# Designing a minibinder against an Allomuricauda acetyltransferase

The target is a GNAT family N-acetyltransferase from Allomuricauda, possibly a single domain of it: MKISFRTCNASDFDVIADLIINLYEEDPGLIQMTKEKAFNTLDLLSKKSDLGAVLVIENKAEIIGYCILINYWSNEYGGNILHIDELYLKPDYRSKGIGSQLIYQLAKSKFANAVELQLEVTPGNSRAKKLYEKLGFTVRKNTAYEMGLD

The starting design is a 92-residue minibinder: NDEDDVSKTLALIIVWGPGGYSYFFEISKKNGKYYLRYATNDDEETYTFDTLDELLDKFEELGDEINEDGDEDIEIDVEDYIEQARERFEEQ

In silico complex, binder last:
């Protein structure tokens, strides 16, 4: 199995946007995903790498998934935190270690000069929690709060 | 502008088989300079160039060397990546 993780480019946008829609259909959030929002994110990150990146996941040139990465600076850690915002694999490619391999490669390469990797899992996703703990993630101490700015 | 020569990156990571031998390439531009990060399981190097063309010549050299070593399971489409890099880093 030959897996590549490569930076998304404009020719990928249609396919990746469809995969983004599939993710939100499988795991709906409080706010509906639209293809327009997906394109805006893909376009933004293709132009401003300091904000993050979208990686295309391929098996022998077949696009099988994507990963959205967000950069933010942490004064406490004195460096860039790489947040794994979304990680999606087509159903047939799940539970094959591909997601774990991506995370390992991001850490090994210090992708985006990151000093830390972060991610969030939904409260009911015990399988993902166990996987990420096995990979070396620990639960963050602080509670996160949010406020919408409509 | 809040990031002169806005930091742009293009990355490629290729992983082989259960052993997980990998190739990492990253092209970036910052402050008028171009950086090629190249890493494998055994090596790690950053090359610095004044121009994108010089960087792409080095990338082609590295990619051709990998392709010539005869590992048929590792094949990098050098021309495709060069084209992607030009599209990403060259402005009209």
């Amino acid at each position: 199995m030959k897996i590549s993780f490569r930076t998304c480019n404009a020719s990928d946008f249609d396919v990746i946007a469809d995969l983004i829609i599939n993710l939100y259909e499988e795991d709906p959030g409080l706010i509906q995903m639209t293809k327009e929002k997906a394109f805006n994110t893909l376009d933004l990150l293709s132009k401003k790498s300091d904000l993050g990146a979208v990686l295309v996941i391929e098996n022998k040139a077949e696009i099988i998934g994507y990963c959205i990465l967000i950069n933010y600076w942490s004064n406490e850690y004195g460096g860039n935190i790489l947040h794994i915002d979304e990680l999606y694999l087509k159903p047939d490619y799940r539970s094959k270690g591909i997601g774990s391999q991506l995370i390992y490669q991001l850490a090994k390469s210090k992708f985006a000069n990151a000093v830390e990797l972060q991610l969030e899992v939904t409260p009911g996703n015990s399988r993902a929690k166990k996987l990420y703990e096995k990979l070396g993630f620990t639960v963050r101490k602080n509670t996160a709060y949010e406020m919408g700015l409509d | 502008n809040d990031e002169d020569d806005v930091s742009k990156t293009l990355a490629l990571i290729i992983v082989w088989g259960p052993g997980g031998y990998s190739y990492f390439f990253e092209i970036s531009k910052k402050n008028g300079k171009y950086y090629l990060r190249y890493a494998t399981n055994d090596d790690e190097e950053t090359y610095t160039f004044d121009t994108l063309d010089e960087l792409l010549d080095k990338f082609e050299e590295l990619g051709d060397e990998i392709n010539e070593d005869g590992d048929e399971d590792i094949e990098i489409d050098v021309e495709d990546y060069i084209e992607q890099a030009r599209e990403r880093f060259e402005e009209q």

The site centers on the target's first strand. Strand 1 of the binder lies alongside it, with A11, I13 and V15 pairing backbone to backbone with target T7, F5 and I3. Binder strands 2 and 3 reach the target helix carrying Q105 and S109, while binder helix 2 meets target N9 and S46.

Every structure and change in binding described here is computed rather than measured. Each round makes substitutions in the parent sequence, meaning the best design so far, and is compared with it.

## Strand 1 and the contacts beside it

Q: Suppose round 1 introduces A11->E and R37->K into the binder. What happens to binding?

A: It likely becomes far weaker. In the parent, A11 hydrogen-bonds to target T7 and rests against F111, while binder R37 bonds to the backbone of target S109. The variant has no reliable modelled pose. A charged glutamate may fit poorly beside an aromatic ring, but the two substitutions cannot be separated. Both are dropped.

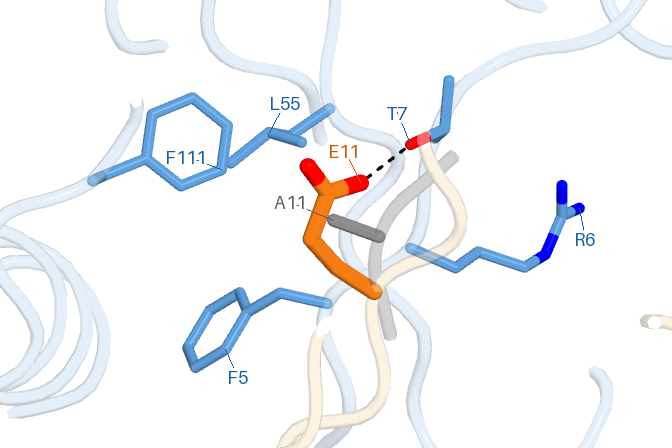
A11->E near target F5, T7 and F111, with the old side chain in gray, the new one in orange and target residues in blue. Dashes in these pictures mark polar contacts in a single prediction; the description keeps to bonds found in a majority of the models.

Q: Do A11->P and R88->Q, in round 2, compromise binding?

A: Yes, predicted binding falls sharply, and again no dependable pose emerges. Proline lacks the backbone NH used in strand pairing, so it plausibly disrupts the link to target T7. However, binder R88, which touches target S46 and bonds to its backbone, may matter too. The parent stays.

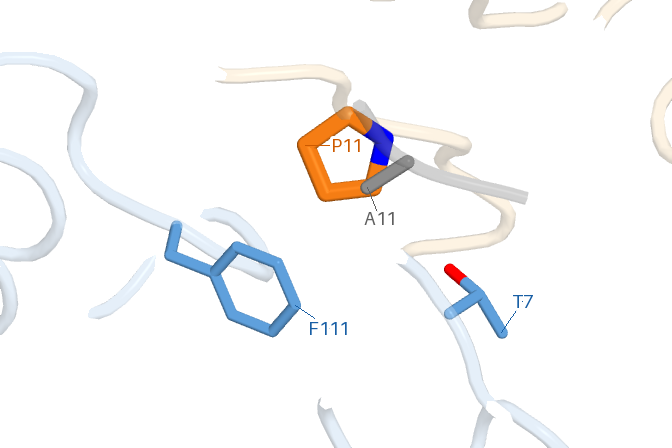
A11->P with target T7 and F111.

Q: What affinity change is expected for G17->L in round 3?

A: A large predicted increase. Glycine, at the end of binder strand 1, only grazes target M1. Leucine forms a backbone hydrogen bond with M1 and settles against target M1, I98 and Q101. The gain probably comes from extending the paired strands and covering a partly hydrophobic patch with a less flexible residue. This variant becomes the parent sequence.

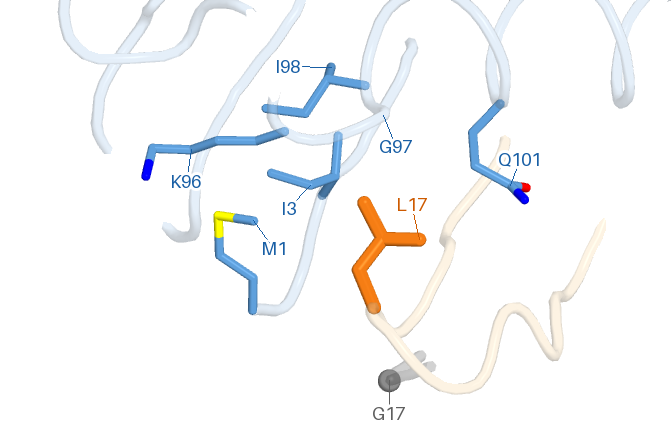
G17->L among target M1, I3, I98 and Q101.

Q: Suppose round 4 brings in R37->Q and E75->D. How does binding respond?

A: Probably with little change at all. The shorter Q37 gives up arginine's hydrogen bond to target S109 and only brushes that residue, which suggests the bond is dispensable. Binder D75 keeps the bond to target K2, as suits a contact made through the binder's backbone. Neither substitution is kept.

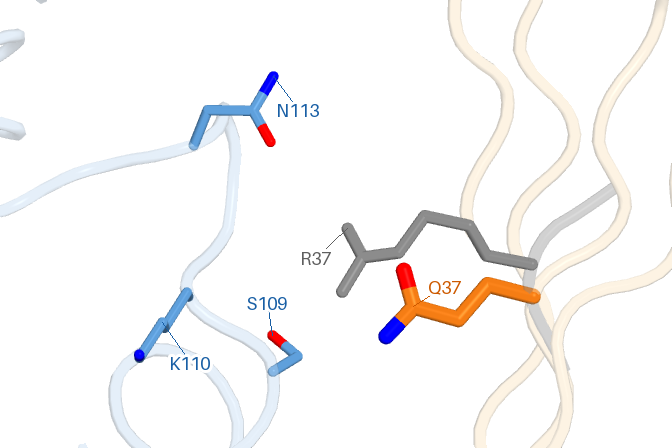
R37->Q near target S109, K110 and N113.

Q: Do K8->S and V15->E harm binding in round 5?

A: Yes, it is predicted to be far weaker. Binder position 8 hardly reaches target S49 with either side chain. V15 nestles against target Q101 and Q105; glutamate hydrogen-bonds to both, touches F5 and keeps the pairing with I3. Yet binder L17 loses its hold on target M1, and binder I14 leaves target K2, while new contacts appear around target K110 to A112.

A long, charged side chain may unsettle this end of the strand, though K8->S cannot be excluded as a cause. The parent is unchanged.

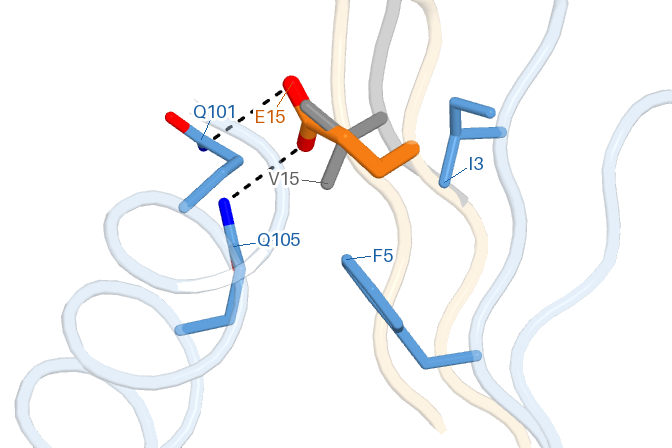
V15->E with target I3, F5, Q101 and Q105.

## Helix 2 and the paired strands

Q: What is the expected affinity change when round 6 combines D80->R and Q84->L?

A: An increase, by the prediction. Binder D80 has no lasting target contact, whereas arginine forms a salt bridge with target E58, despite lying near the positive target R6. Binder Q84 hydrogen-bonds to target N9; leucine retains a link through its backbone and also leans on R6, whose long side chain offers some nonpolar surface.

Binder E87 and R88 also gain packing against target N9 and T7, respectively. Helix 2 seems better seated, though neither substitution can claim the credit alone. Both enter the parent sequence.

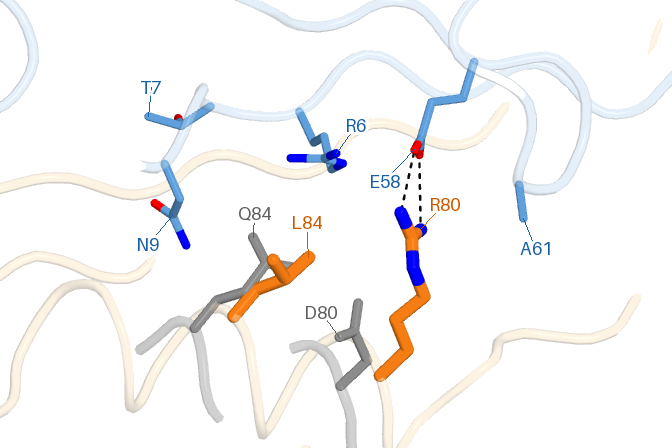
Q84->L and D80->R with target R6, T7, N9, E58 and A61.

Q: Suppose round 7 reverses a charge with E87->K. What happens?

A: Binding probably stays about the same. Glutamate lies against target N9 and hydrogen-bonds to S11, while lysine merely skims N9. Some contacts elsewhere also lapse, including binder N41's bond to target K108. The bonds to S11 apparently add little, perhaps because water can replace them. The parent keeps E87.

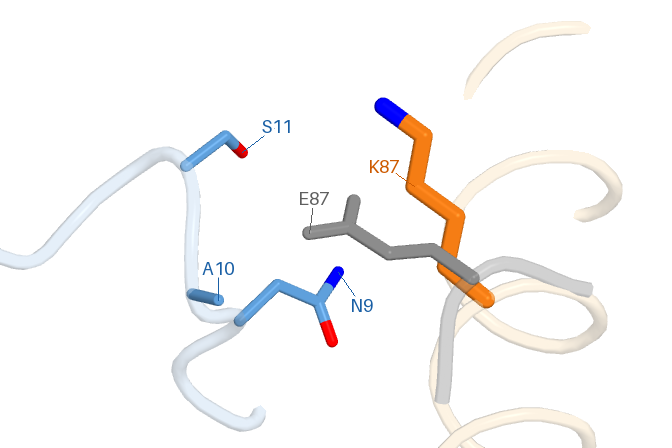
E87->K beside target N9, A10 and S11.

Q: Is binding compromised by V15->Q and E87->Y in round 8?

A: Yes, severely, according to the prediction. Binder Q15 still pairs with target I3 and touches Q101, but trades packing on Q105 for a hydrogen bond. Binder Y87 lies against target N9 and A10 without bonding to S11, and helix 2 loses the L84 bond to target N9 and the R88 contact with target T7.

A long polar residue at position 15 again accompanies a large loss, which makes it a suspect, although the tyrosine could contribute. Neither is kept.

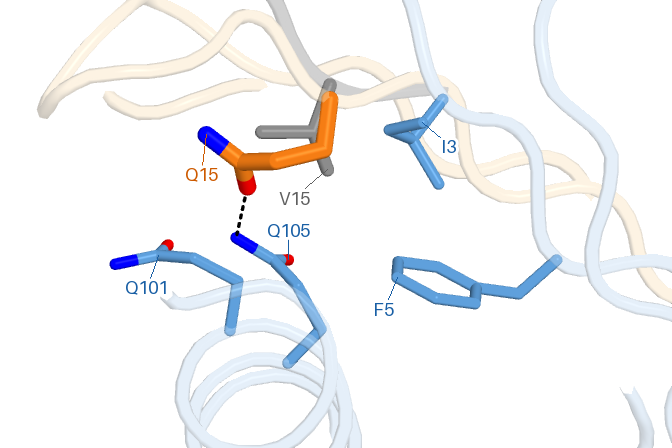
V15->Q with target I3, F5, Q101 and Q105.

Q: What change in affinity is expected from I14->V in round 9?

A: None to speak of in the prediction. Both binder residues sit against target K2, and both are beta-branched side chains well suited to a strand. Isoleucine's extra carbon seems unimportant, and the parent stays.

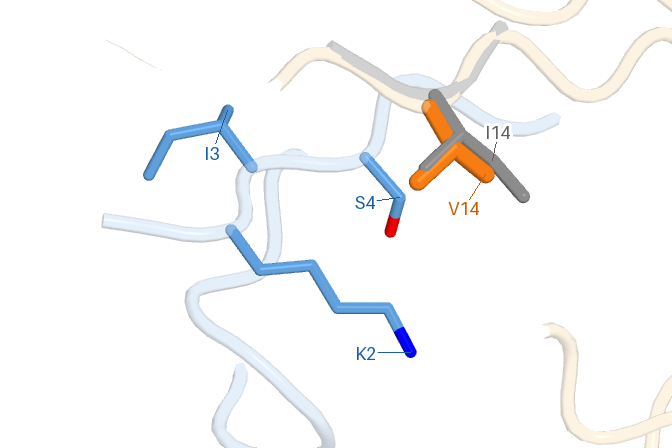
I14->V alongside target K2, I3 and S4.

Q: Suppose round 10 pairs L10->Q with E87->K. What becomes of binding?

A: It likely changes very little. Binder L10 packs against target T7, which glutamine scarcely reaches, and K87 makes no stable target contact. Binder L84 also loses its contacts with target R6 and N9, but binder Y81 now meets R6, which may compensate. The parent is retained.

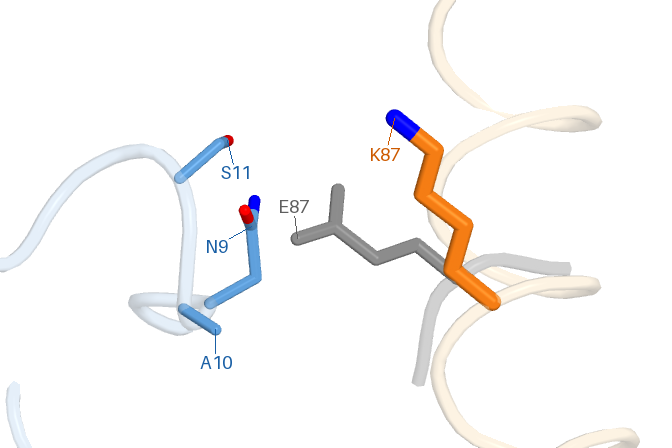
E87->K near target N9, A10 and S11.

Q: Does L84->S compromise binding in round 11?

A: Yes, predicted binding weakens. Serine hydrogen-bonds to target N9 but loses leucine's packing against R6. The pose also shifts: binder L12 replaces A11 as the partner of target T7, and binder T9 takes over the contact with target F111. Bulk at position 84 may therefore help hold the strands in register. L84 stays.

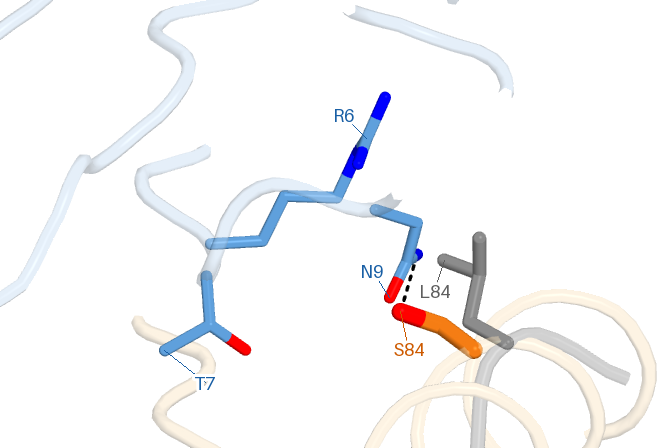
L84->S with target R6, T7 and N9.

## Side chains along strand 1

Q: What is the expected affinity change for W16->Q in round 12?

A: Essentially none is predicted. The binder's tryptophan lies against target K2, while glutamine makes only glancing contact with M1 and K2. The large ring evidently contributes little here, and the substitution is not carried forward.

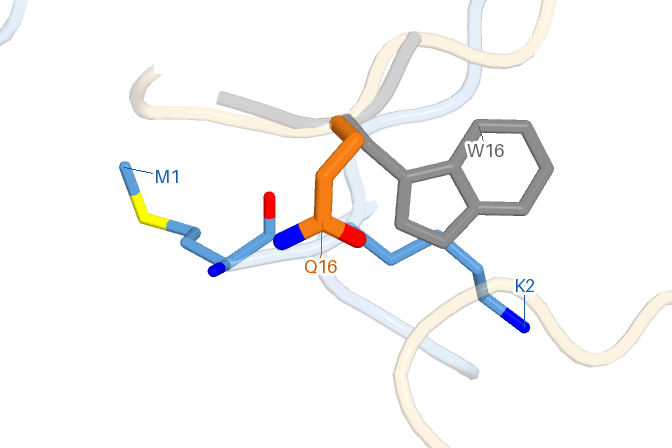
W16->Q next to target M1 and K2.

Q: Suppose round 13 introduces L10->Y. What happens to binding?

A: It likely improves. Leucine and tyrosine both rest against target T7, so the contacts do not explain the gain. Tyrosine's broad ring and its preference for strands are possible reasons. Y10 joins the parent sequence.

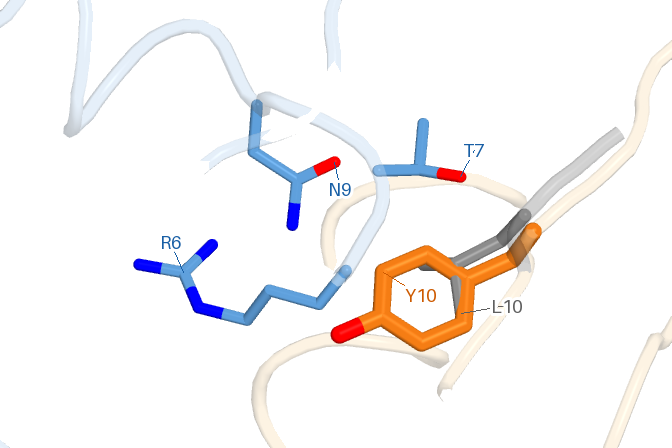
L10->Y near target R6, T7 and N9.

Q: Do V15->T and T46->F compromise binding in round 14?

A: No, predicted binding is intact, at about the parent's level. Binder T15 keeps the pairing with target I3, trades packing against Q105 for I3 and F5, and hydrogen-bonds to Q101, which it still touches. Binder position 46, in strand 4, makes no consistent target contact either way.

Threonine is polar but shaped like valine, so set beside glutamate and glutamine, it suggests that compact shape matters more than polarity at position 15. The parent stays.

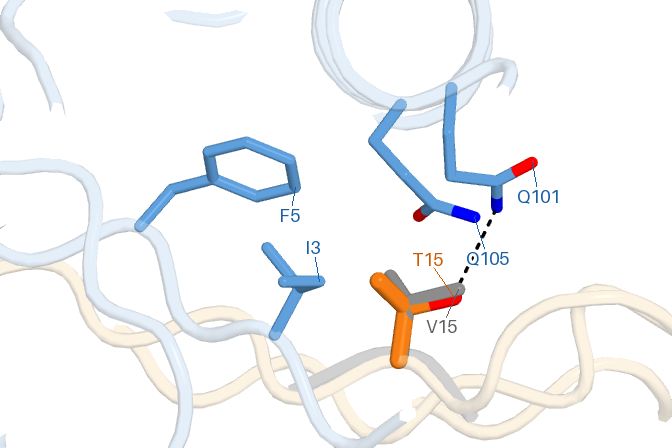
V15->T among target I3, F5, Q101 and Q105.

Q: What affinity change is expected for S7->N in round 15?

A: Next to none is computed. This binder loop position, just before strand 1, only grazes target S49 as either serine or asparagine, so the swap has little to act on. S7 is retained.

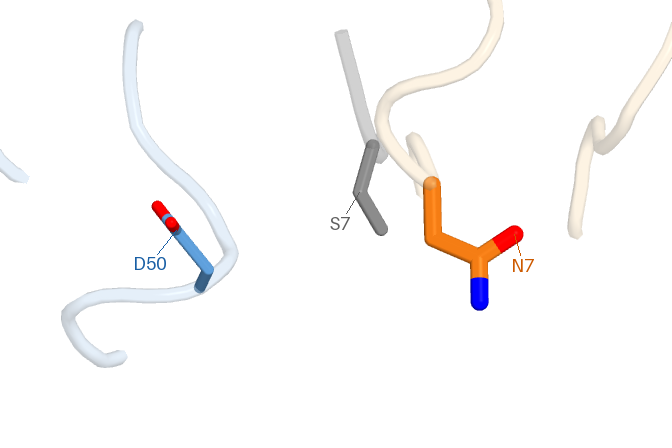
S7->N near target D50.

## The whole interface

The best design carries L10->Y, G17->L, D80->R and Q84->L. It has a confidently modelled interface and is predicted to bind far better than the starting design.

Its sequence is: NDEDDVSKTYALIIVWLPGGYSYFFEISKKNGKYYLRYATNDDEETYTFDTLDELLDKFEELGDEINEDGDEDIEIDVERYIELARERFEEQ

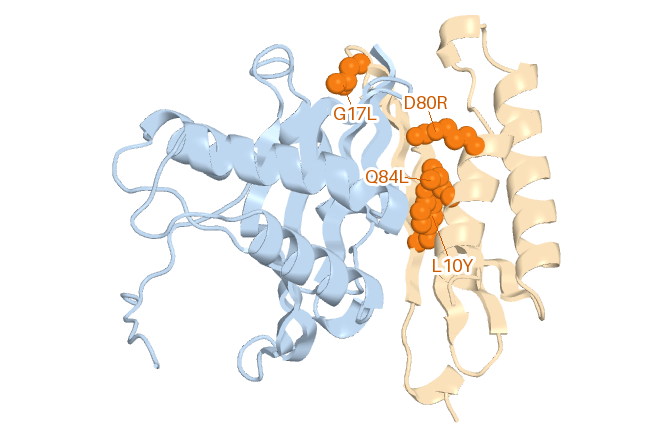
The final complex, with the target in pale blue, the binder in pale orange and side chains that differ from the start as orange spheres.

For this target, the predictions favor continuous strand pairing, with binder positions 11, 13, 15 and 17 opposite target T7, F5, I3 and M1. The preferred side chains are alanine at 11 against target F111, a compact beta-branched residue at 15 by target Q101, leucine at 17 against target M1, and tyrosine at 10 over target T7. I13 packs against target F5 and Q105, but is never varied.

On binder helix 2, they favor leucine at 84 against target R6, together with arginine at 80 facing target E58. Binder positions 7, 14, 16, 37, 75 and 87 each tolerate at least one alternative.

The predictions argue against serine at 84 and a return to glycine at 17. Glutamate or proline at 11 and long polar side chains at 15 also look best avoided, though each appears only alongside another substitution.